The target is the E3 ubiquitin-protein ligase HERC2 from Symbiodinium, possibly a single domain of it.

Target sequence: MHSNPNPFKRAEHEVVAWGPPEYGGDCSTVQEKLKDVQDIRASEGAFTALRGDGTAVAWGSPHCGGDCSAVEGSLTDVQEISASQLAFAALKSDGSVVAWGPWYAGGDCSRVADELTEVRGVQATETAFAALRADGSVVTWGCAGGGGDSNTVREQLKDVREIQSSEAAFAAILADGSVVTWGAASCGGDSSRVKSQLCNVQEIV

Starting minibinder: EPIEIEMERRGKNIVFKARFGGKEVEVEVPSYRELLRVLVRLLEENPDLEDPDEFVRKFMEAADRVLQ

Co-folded model of the target and the binder:
């Protein structure tokens, strides 16, 4: 954004984006909707803004959750936004959850939608989400390798106080202070390296 | 034409190989995050892929095996 003769107009909660436009660096297509923004969450290539009227706006790559059009009518009374690598989940004030983006990153919560009641918090790995319900139970969805399948620890996930996440695993802190974990045991975090010159796929950037 | 996807650990890295639509891809990545970046790029660069849902399914099945 360029300079403005009235500097106090900048304090009126304008949203400024930069970087590659296809990954959300250009918010011009949604700029008129970016008013009274209270919070912004990001995936790898998209953003979602939570507005003060409880609605949400997404932009950026549709492969990274930048297209929320299919759930737009449900993005009301949104309290909180969480993001995986490529998808978003919105926690609504009535305790329900809406998700969008690629299904392999947790953008499809339809299989557990009837369990997503009385949710008080949502955490994300790269491909999965975990919802903590008011009764201390946990609902998970998304890729099993990212923690979307909690069946092996289901009997231990009772009276959960808090959930934390890594790249591909969740840790639940129970009311008694013990910890239950699930998801992938090994997650890398080192600098990326891509071999070049494979067939007609030269470099994946 | 069949989609063939292989993944294996090589030390701390993951080697991904695929054959699909007359193409072959081999990359080595250091993390799950980078592996998913490869998937997004392949989908973006191959919009004419005959069965993208099957490609993704096989990709995620292979990823689950090497990340356990």
């Amino acid at each position: 954004m360029h300079s403005n003769p009235n500097p106090f107009k900048r304090a009126e909660h304008e949203v400024v984006a930069w970087g590659p436009p296809e990954y959300g660096g250009d918010c011009s297509t949604v700029q008129e909707k970016l008013k009274d923004v209270q919070d912004i969450r990001a995936s790898e290539g998209a953003f979602t803004a939570l507005r003060g009227d409880g609605t949400a706006v997404a932009w950026g790559s549709p492969h990274c959750g930048g297209d929320c059009s299919a759930v737009e009518g449900s993005l009301t009374d949104v309290q909180e936004i969480s993001a995986s690598q490529l998808a978003f989940a919105a926690l609504k004030s009535d305790g329900s959850v809406v998700a969008w983006g690629p299904w392999y990153a947790g953008g499809d919560c339809s299989r557990v939608a009837d369990e997503l009641t009385e949710v008080r918090g949502v955490q994300a790995t790269e491909t999965a989400f975990a919802a903590l319900r008011a009764d201390g139970s946990v609902v998970t969805w998304g890729c099993a390798g990212g923690g979307g399948d909690s069946n092996t620890v289901r009997e231990q996930l009772k009276d959960v106080r808090e959930i934390q996440s890594s790249e591909a695993a969740f840790a639940a802190i129970l009311a008694d202070g013990s910890v239950v974990t699930w998801g992938a045991a090994s997650c890398g975090g080192d600098s990326s390296r891509v071999k070049s010159q494979l067939c007609n796929v030269q470099e994946i950037v | 034409e069949p989609i063939e996807i292989e993944m294996e650990r090589r030390g701390k890295n993951i080697v991904f190989k695929a054959r699909f639509g007359g193409k072959e891809v081999e990359v080595e990545v250091p993390s799950y995050r980078e592996l998913l970046r490869v998937l997004v790029r392949l989908l973006e660069e191959n919009p004419d892929l005959e069965d993208p849902d099957e490609f993704v399914r096989k990709f995620m099945e292979a990823a689950d095996r090497v990340l356990q």

All structures and effects described here come from a structure prediction model rather than from measurement, and real binding may differ.

How does the starting binder fare with the mutations E8Y, V56I and R65G?

Result: The candidate ranks higher and becomes the parent. Ile56, on the binder's second helix, lies against target Trp103 and Tyr104 as valine did, and its extra carbon may fit those rings more snugly. Positions 8 and 65 have no lasting target contact before or after. The pose also shifts: binder Asp53 gains a hydrogen bond to target Trp103, while Arg33 and Asp64 settle against target Gln85 and Gly145, respectively. No single mutation can take the credit.

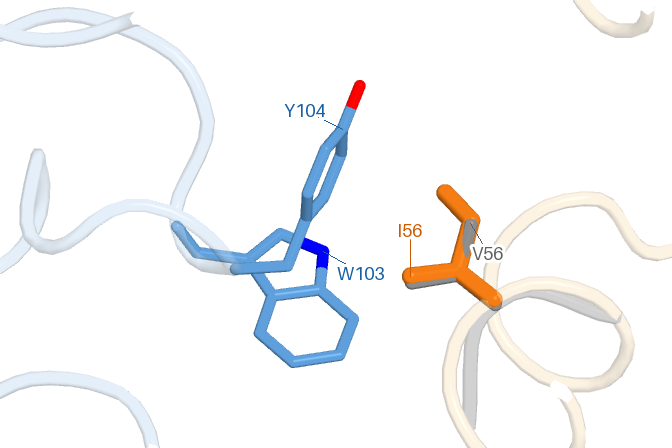
V56I beside target Trp103 and Tyr104, with the old side chain gray, the new one orange and target residues blue. Only one of the repeated predictions is pictured each time, with dashes for its possible hydrogen bonds; some don't hold up in repeat predictions, and the text doesn't count them.

What happens when this parent takes Y32L and D64M?

Result: Predicted affinity is higher, and both mutations carry forward. On the first helix, Tyr32 touched target Glu126, Thr127, Glu167 and Ala168, making two hydrogen bonds; leucine keeps only the Glu126 contact. On the second helix, Met64 gives up aspartate's hydrogen bond to the backbone of target Gly145 but rests against both Gly145 and Cys143. Binder Leu36 and Leu67 lose touch with target Thr127 and Ala184, respectively. A nonpolar side chain near Cys143 may outweigh these losses, though the two mutations are not tested separately.

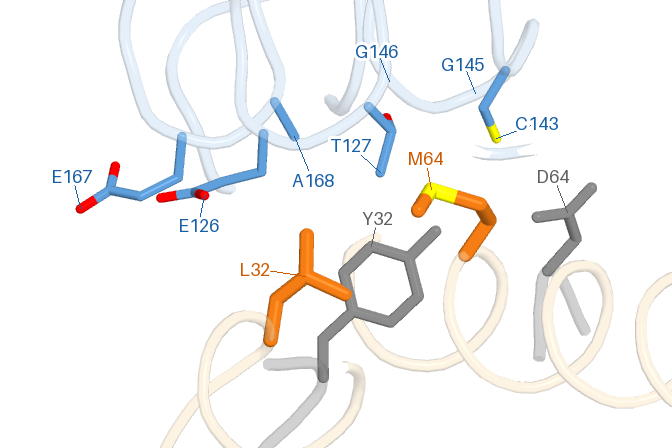
Y32L and D64M with target Glu126, Thr127, Cys143, Gly145 and Glu167.

Where do L36E, L43T and R57M leave the design?

Result: It is far less likely to bind, by the model, and the parent stays. In the parent, Leu36 meets target Gln85, Leu43 grazes target His63 and Tyr104, and Arg57 leans on target Trp103. The candidate has no reliable pose, so its contacts are unknown. One plausible cost is placing glutamate's charge where leucine was packed.

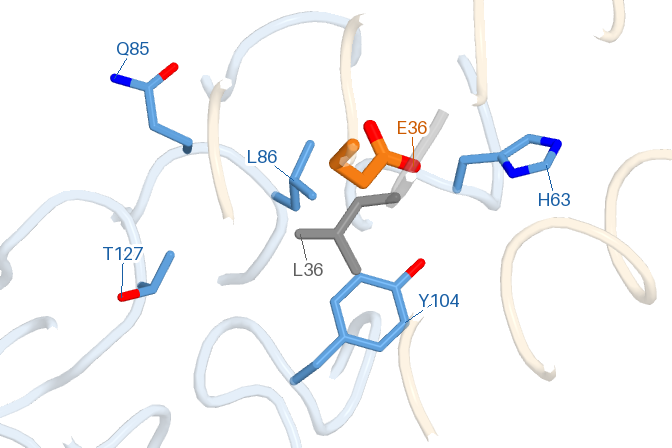
L36E among target His63, Gln85, Leu86, Tyr104 and Thr127.

What is the effect of R37Y, L39M and L67V?

Result: Computed binding drops sharply, so the mutations are discarded. Tyr37 touches target Tyr23 and Glu44 but cannot replace arginine's salt bridge to that glutamate. Met39 covers target Tyr104 as leucine did. Near the binder's end, Val67 reaches target Ala184 but retains only one of two hydrogen bonds to target Ser186. Binder Asp53 also loses its bond to target Trp103. The missing polar interactions may explain the fall.

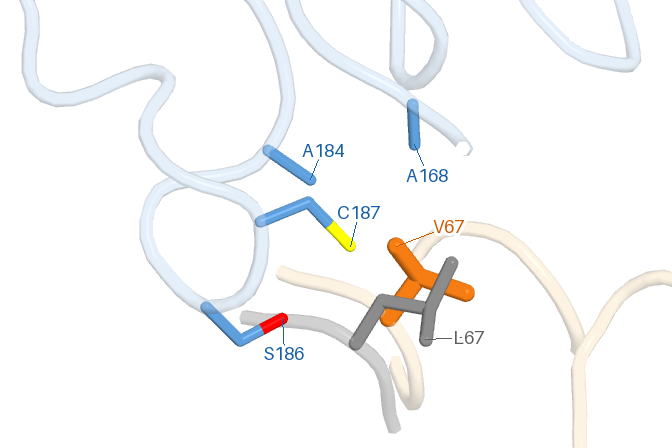
L67V near target Ala168, Ala184, Ser186 and Cys187.

How do F16L and E26I, on the binder's second and third strands, compare with the parent?

Result: This candidate ranks lower and is set aside. Neither position holds a contact with the target in either design. The pose moves and binder Glu44 gains packing against target Tyr23, which does not explain the decline. An effect on the binder's own fold is possible.

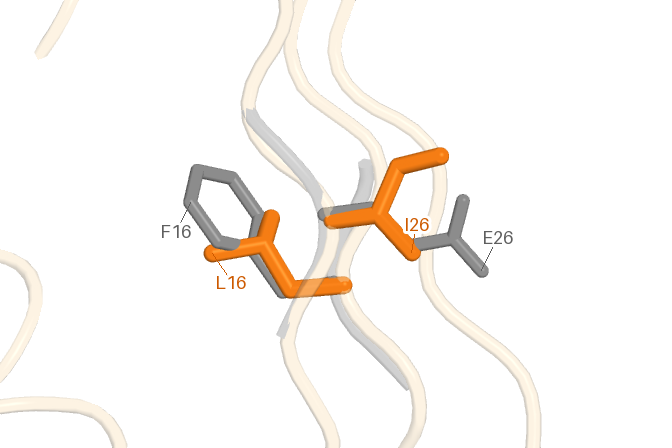
F16L and E26I, with no target residue close enough to draw.

What follows from D53E, F59Y and A63L, all on the second helix?

Result: The design is a poorer predicted binder, and the parent is retained. Glu53 preserves aspartate's hydrogen bond to target Trp103, while positions 59 and 63 remain out of steady contact. Binder Leu67, however, loses its backbone-to-backbone bond with target Ser186. The larger side chains at 59 and 63 may nudge the end of the helix.

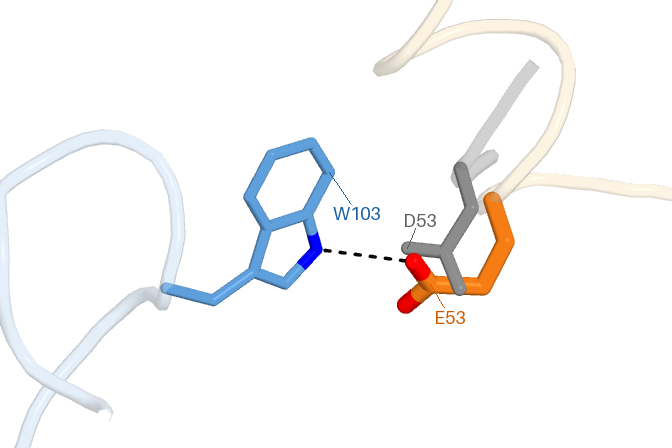
D53E next to target Trp103.

Suppose the parent takes P47D, M60D and M64D. How does it rank?

Result: It ranks far lower, and nothing is kept. Loop residue Pro47 had no regular target contact, but Met60 lay on target Tyr104 and Cys143, and Met64 on target Cys143 and Gly145. The model cannot place the candidate with confidence. Short, charged aspartates are probably poor substitutes on this largely nonpolar patch. Since earlier designs accommodate Asp64, suspicion falls more on Asp60 or the combined charges.

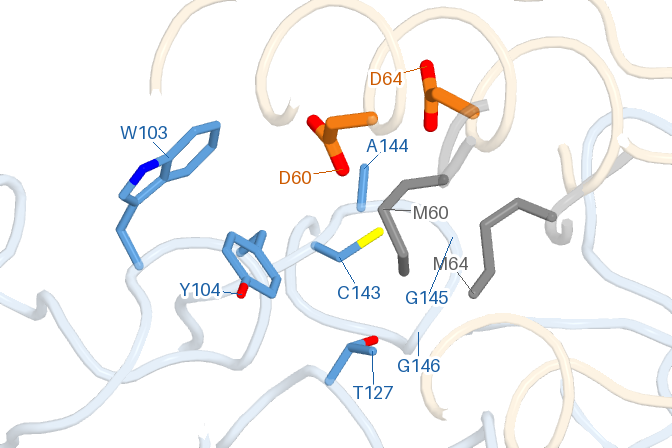
M60D and M64D with target Trp103, Tyr104, Cys143 and Gly145.

What do R33Y, L36I and V40E do to the first helix's fit?

Result: Predicted affinity is much lower, with no dependable pose, and the parent stands. Arg33 formed salt bridges with target Glu44 and Glu126, which tyrosine cannot make. It also touched target Gln85, as did Leu36. Val40 nestled among target His63, Cys64 and Leu86, where a longer, charged side chain may not fit. Any of the three mutations could contribute.

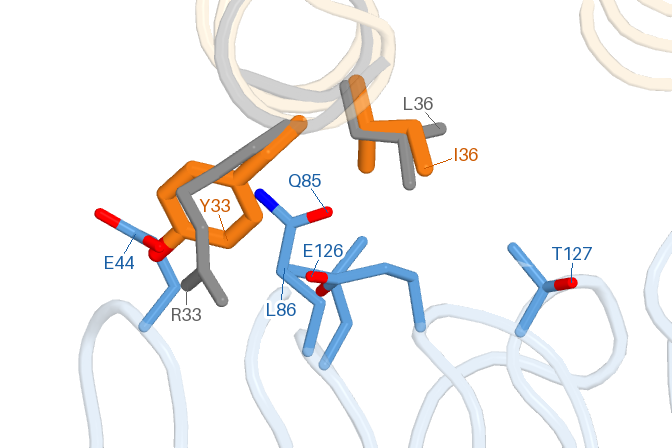
R33Y and L36I laid onto the parent's pose, near target Glu44, Gln85, Leu86, Glu126 and Thr127.

How does the model judge L43A, D53Y and M64F?

Result: Binding becomes much less likely in the prediction, so this candidate is dropped. Its position on the target is uncertain. Alanine shortens a leucine that only brushed target His63 and Tyr104, and tyrosine replaces the carboxylate that bonded to target Trp103. Phenylalanine's rigid ring may sit less easily against target Cys143 and Gly145 than flexible methionine does.

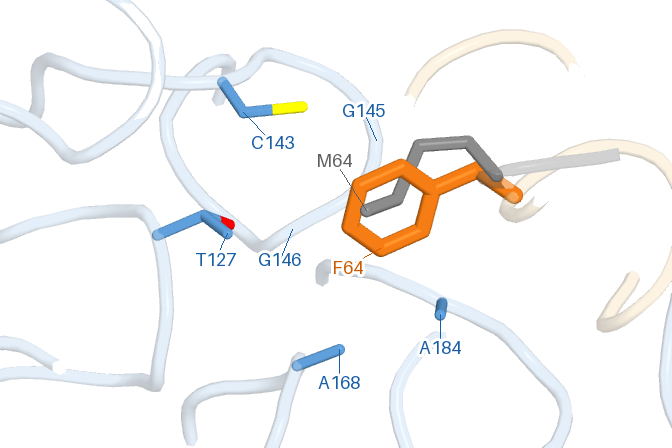
M64F laid onto the parent's pose, near target Thr127, Cys143, Gly145 and Gly146.

What comes of combining R33Q, D53M and I56F?

Result: Computed binding goes down steeply, no trustworthy pose emerges, and the parent is unchanged. Glutamine lacks the charge with which Arg33 paired with target Glu44 and Glu126. Methionine is a poor replacement for Asp53 as a hydrogen-bond partner of target Trp103. Phe56 may also crowd the rings of target Trp103 and Tyr104, where isoleucine fitted.

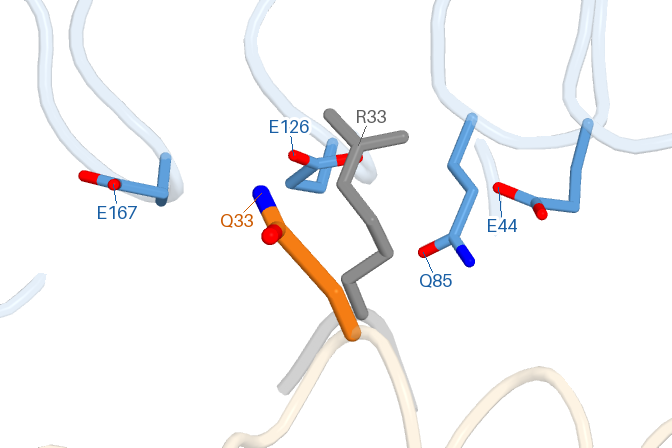
R33Q laid onto the parent's pose, with target Glu44, Gln85, Glu126 and Glu167.

And if I56F is paired with R37L?

Result: The candidate is a far poorer predicted binder and is not adopted. Again the model finds no convincing placement. Leucine removes the charge behind Arg37's salt bridge to target Glu44, while phenylalanine adds bulk beside target Trp103 and Tyr104. Both candidates with Phe56 fall sharply, as do both that replace Arg37, but neither change is isolated.

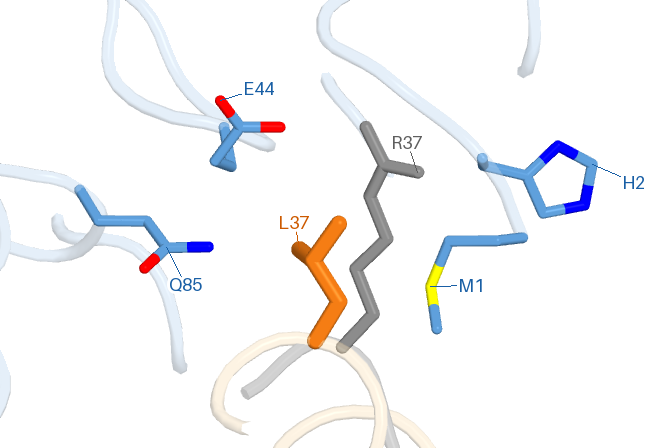
R37L near target Met1, His2, Glu44 and Gln85.

What is the outcome of E26I with V27A, on the third strand?

Result: Predicted affinity is lower, and the parent remains. Neither the old nor the new residues engage the target steadily, so contacts offer no explanation. E26I has now appeared in two lower-ranking candidates, although shrinking Val27 could also loosen the binder's fold.

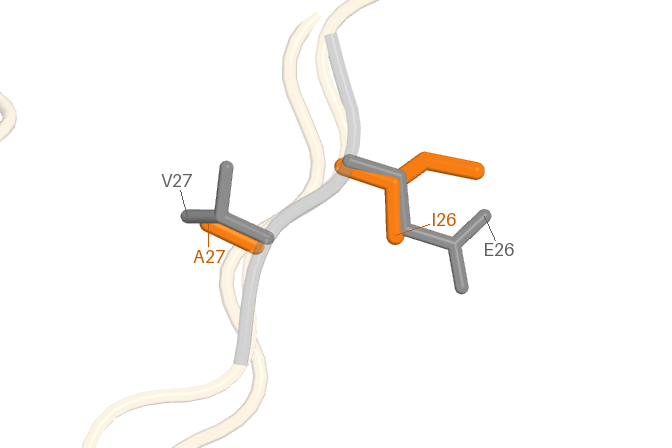
E26I and V27A, with no target residue within drawing range.

How do the leucine and isoleucine exchanges L32I, L36I and I56L perform?

Result: The design ranks far below the parent and is left behind. The original side chains touched target Glu126, Gln85 and the Trp103/Tyr104 pair, respectively; the new ones cannot be assessed because the pose is unreliable. These mutations preserve size and nonpolar character but move a branch point. This suggests that shape matters, for packing or for the helices themselves.

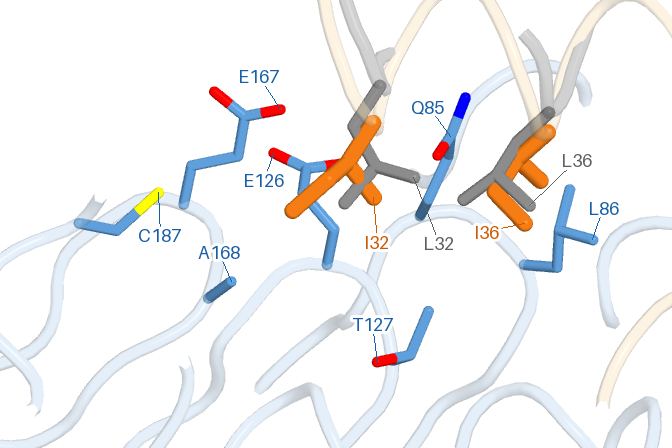
L32I and L36I with target Gln85, Leu86, Glu126, Thr127 and Glu167.

What about L32M, L36M and V40Q?

Result: By the model, the candidate is far less likely to bind, and it does not replace the parent. Met36 adds target Tyr104 and Thr127 to leucine's Gln85 contact, but Met32 leaves target Glu126 and only skims Gln85 and Thr127. Gln40 trades valine's packing against target His63, Cys64 and Leu86 for glancing contacts with Tyr23, Ser61, Cys64 and Leu86. As the pose shifts, binder Met64 reaches target Ala144, Arg33 stops packing against target Gln85, and Leu67 loses its backbone-to-backbone bond with target Ser186. Reaching more residues apparently does not compensate for a looser fit.

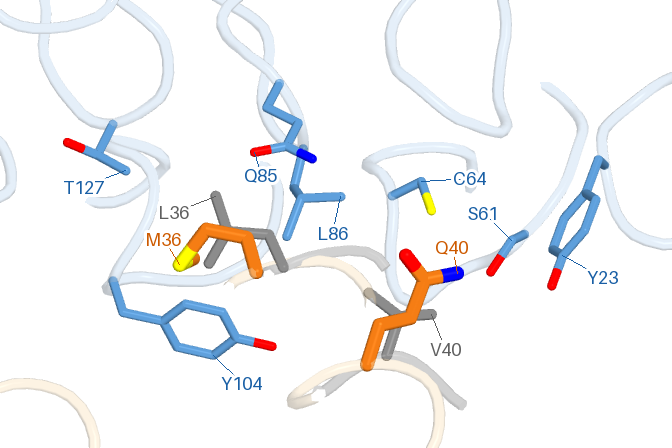
V40Q and L36M with target Tyr23, Ser61, Cys64, Gln85, Leu86, Tyr104 and Thr127.

How does the parent respond to E4S, P52E and D53E?

Result: Computed binding goes up, and all three mutations are kept. Position 4, on the first strand, and position 52, on the second helix, have no persistent target contact before or after. Glu53 only grazes target Trp103, where aspartate made a hydrogen bond, so the contacts do not explain the gain. D53E also appeared in a lower-ranking candidate, which suggests that its companion mutations matter.

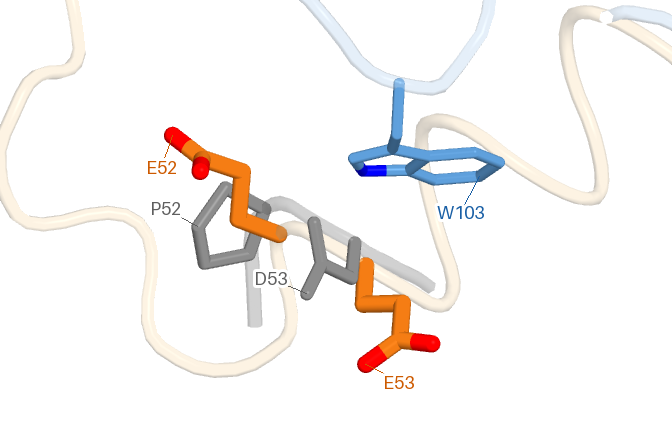
P52E and D53E with target Trp103.

This last candidate is the best overall. It carries E4S, E8Y, Y32L, P52E, D53E, V56I, D64M and R65G, ranks far above the start, and has a confidently predicted interface.

Final sequence: EPISIEMYRRGKNIVFKARFGGKEVEVEVPSLRELLRVLVRLLEENPDLEDEEEFIRKFMEAAMGVLQ

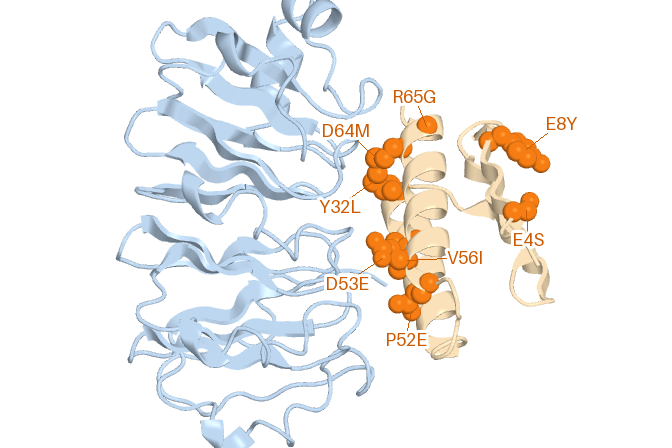
The final complex, with the target pale blue, the binder pale orange and side chains that differ from the start as orange spheres.

Against this target's loops, the predictions favor two helices that combine positive charge with closely fitted nonpolar side chains. On the binder's first helix, that means Arg33 pairing with target Glu44 and Glu126, and Arg37 with target Glu44. Binder Leu32 lies against target Glu126 and Glu167, Leu36 against Gln85, and Leu39 against Tyr104. A compact Val40 fits among target His63, Cys64 and Leu86, and the binder's own Glu44 hydrogen-bonds to target Tyr23.

On the second helix, the model favors Ile56 against target Trp103 and Tyr104, with Arg57 alongside the tryptophan. Flexible methionines at 60 and 64 cover the target surface formed by Tyr104, Cys143 and Gly145, and the backbone of binder Leu67 bonds to target Ser186.

The predictions argue against removing the charge at binder positions 33 or 37, placing acids at 36, 40 or 60, introducing aromatic rings at 56 or 64, and treating leucine and isoleucine as interchangeable. Because every candidate combines mutations, these preferences are inferences from patterns rather than isolated effects.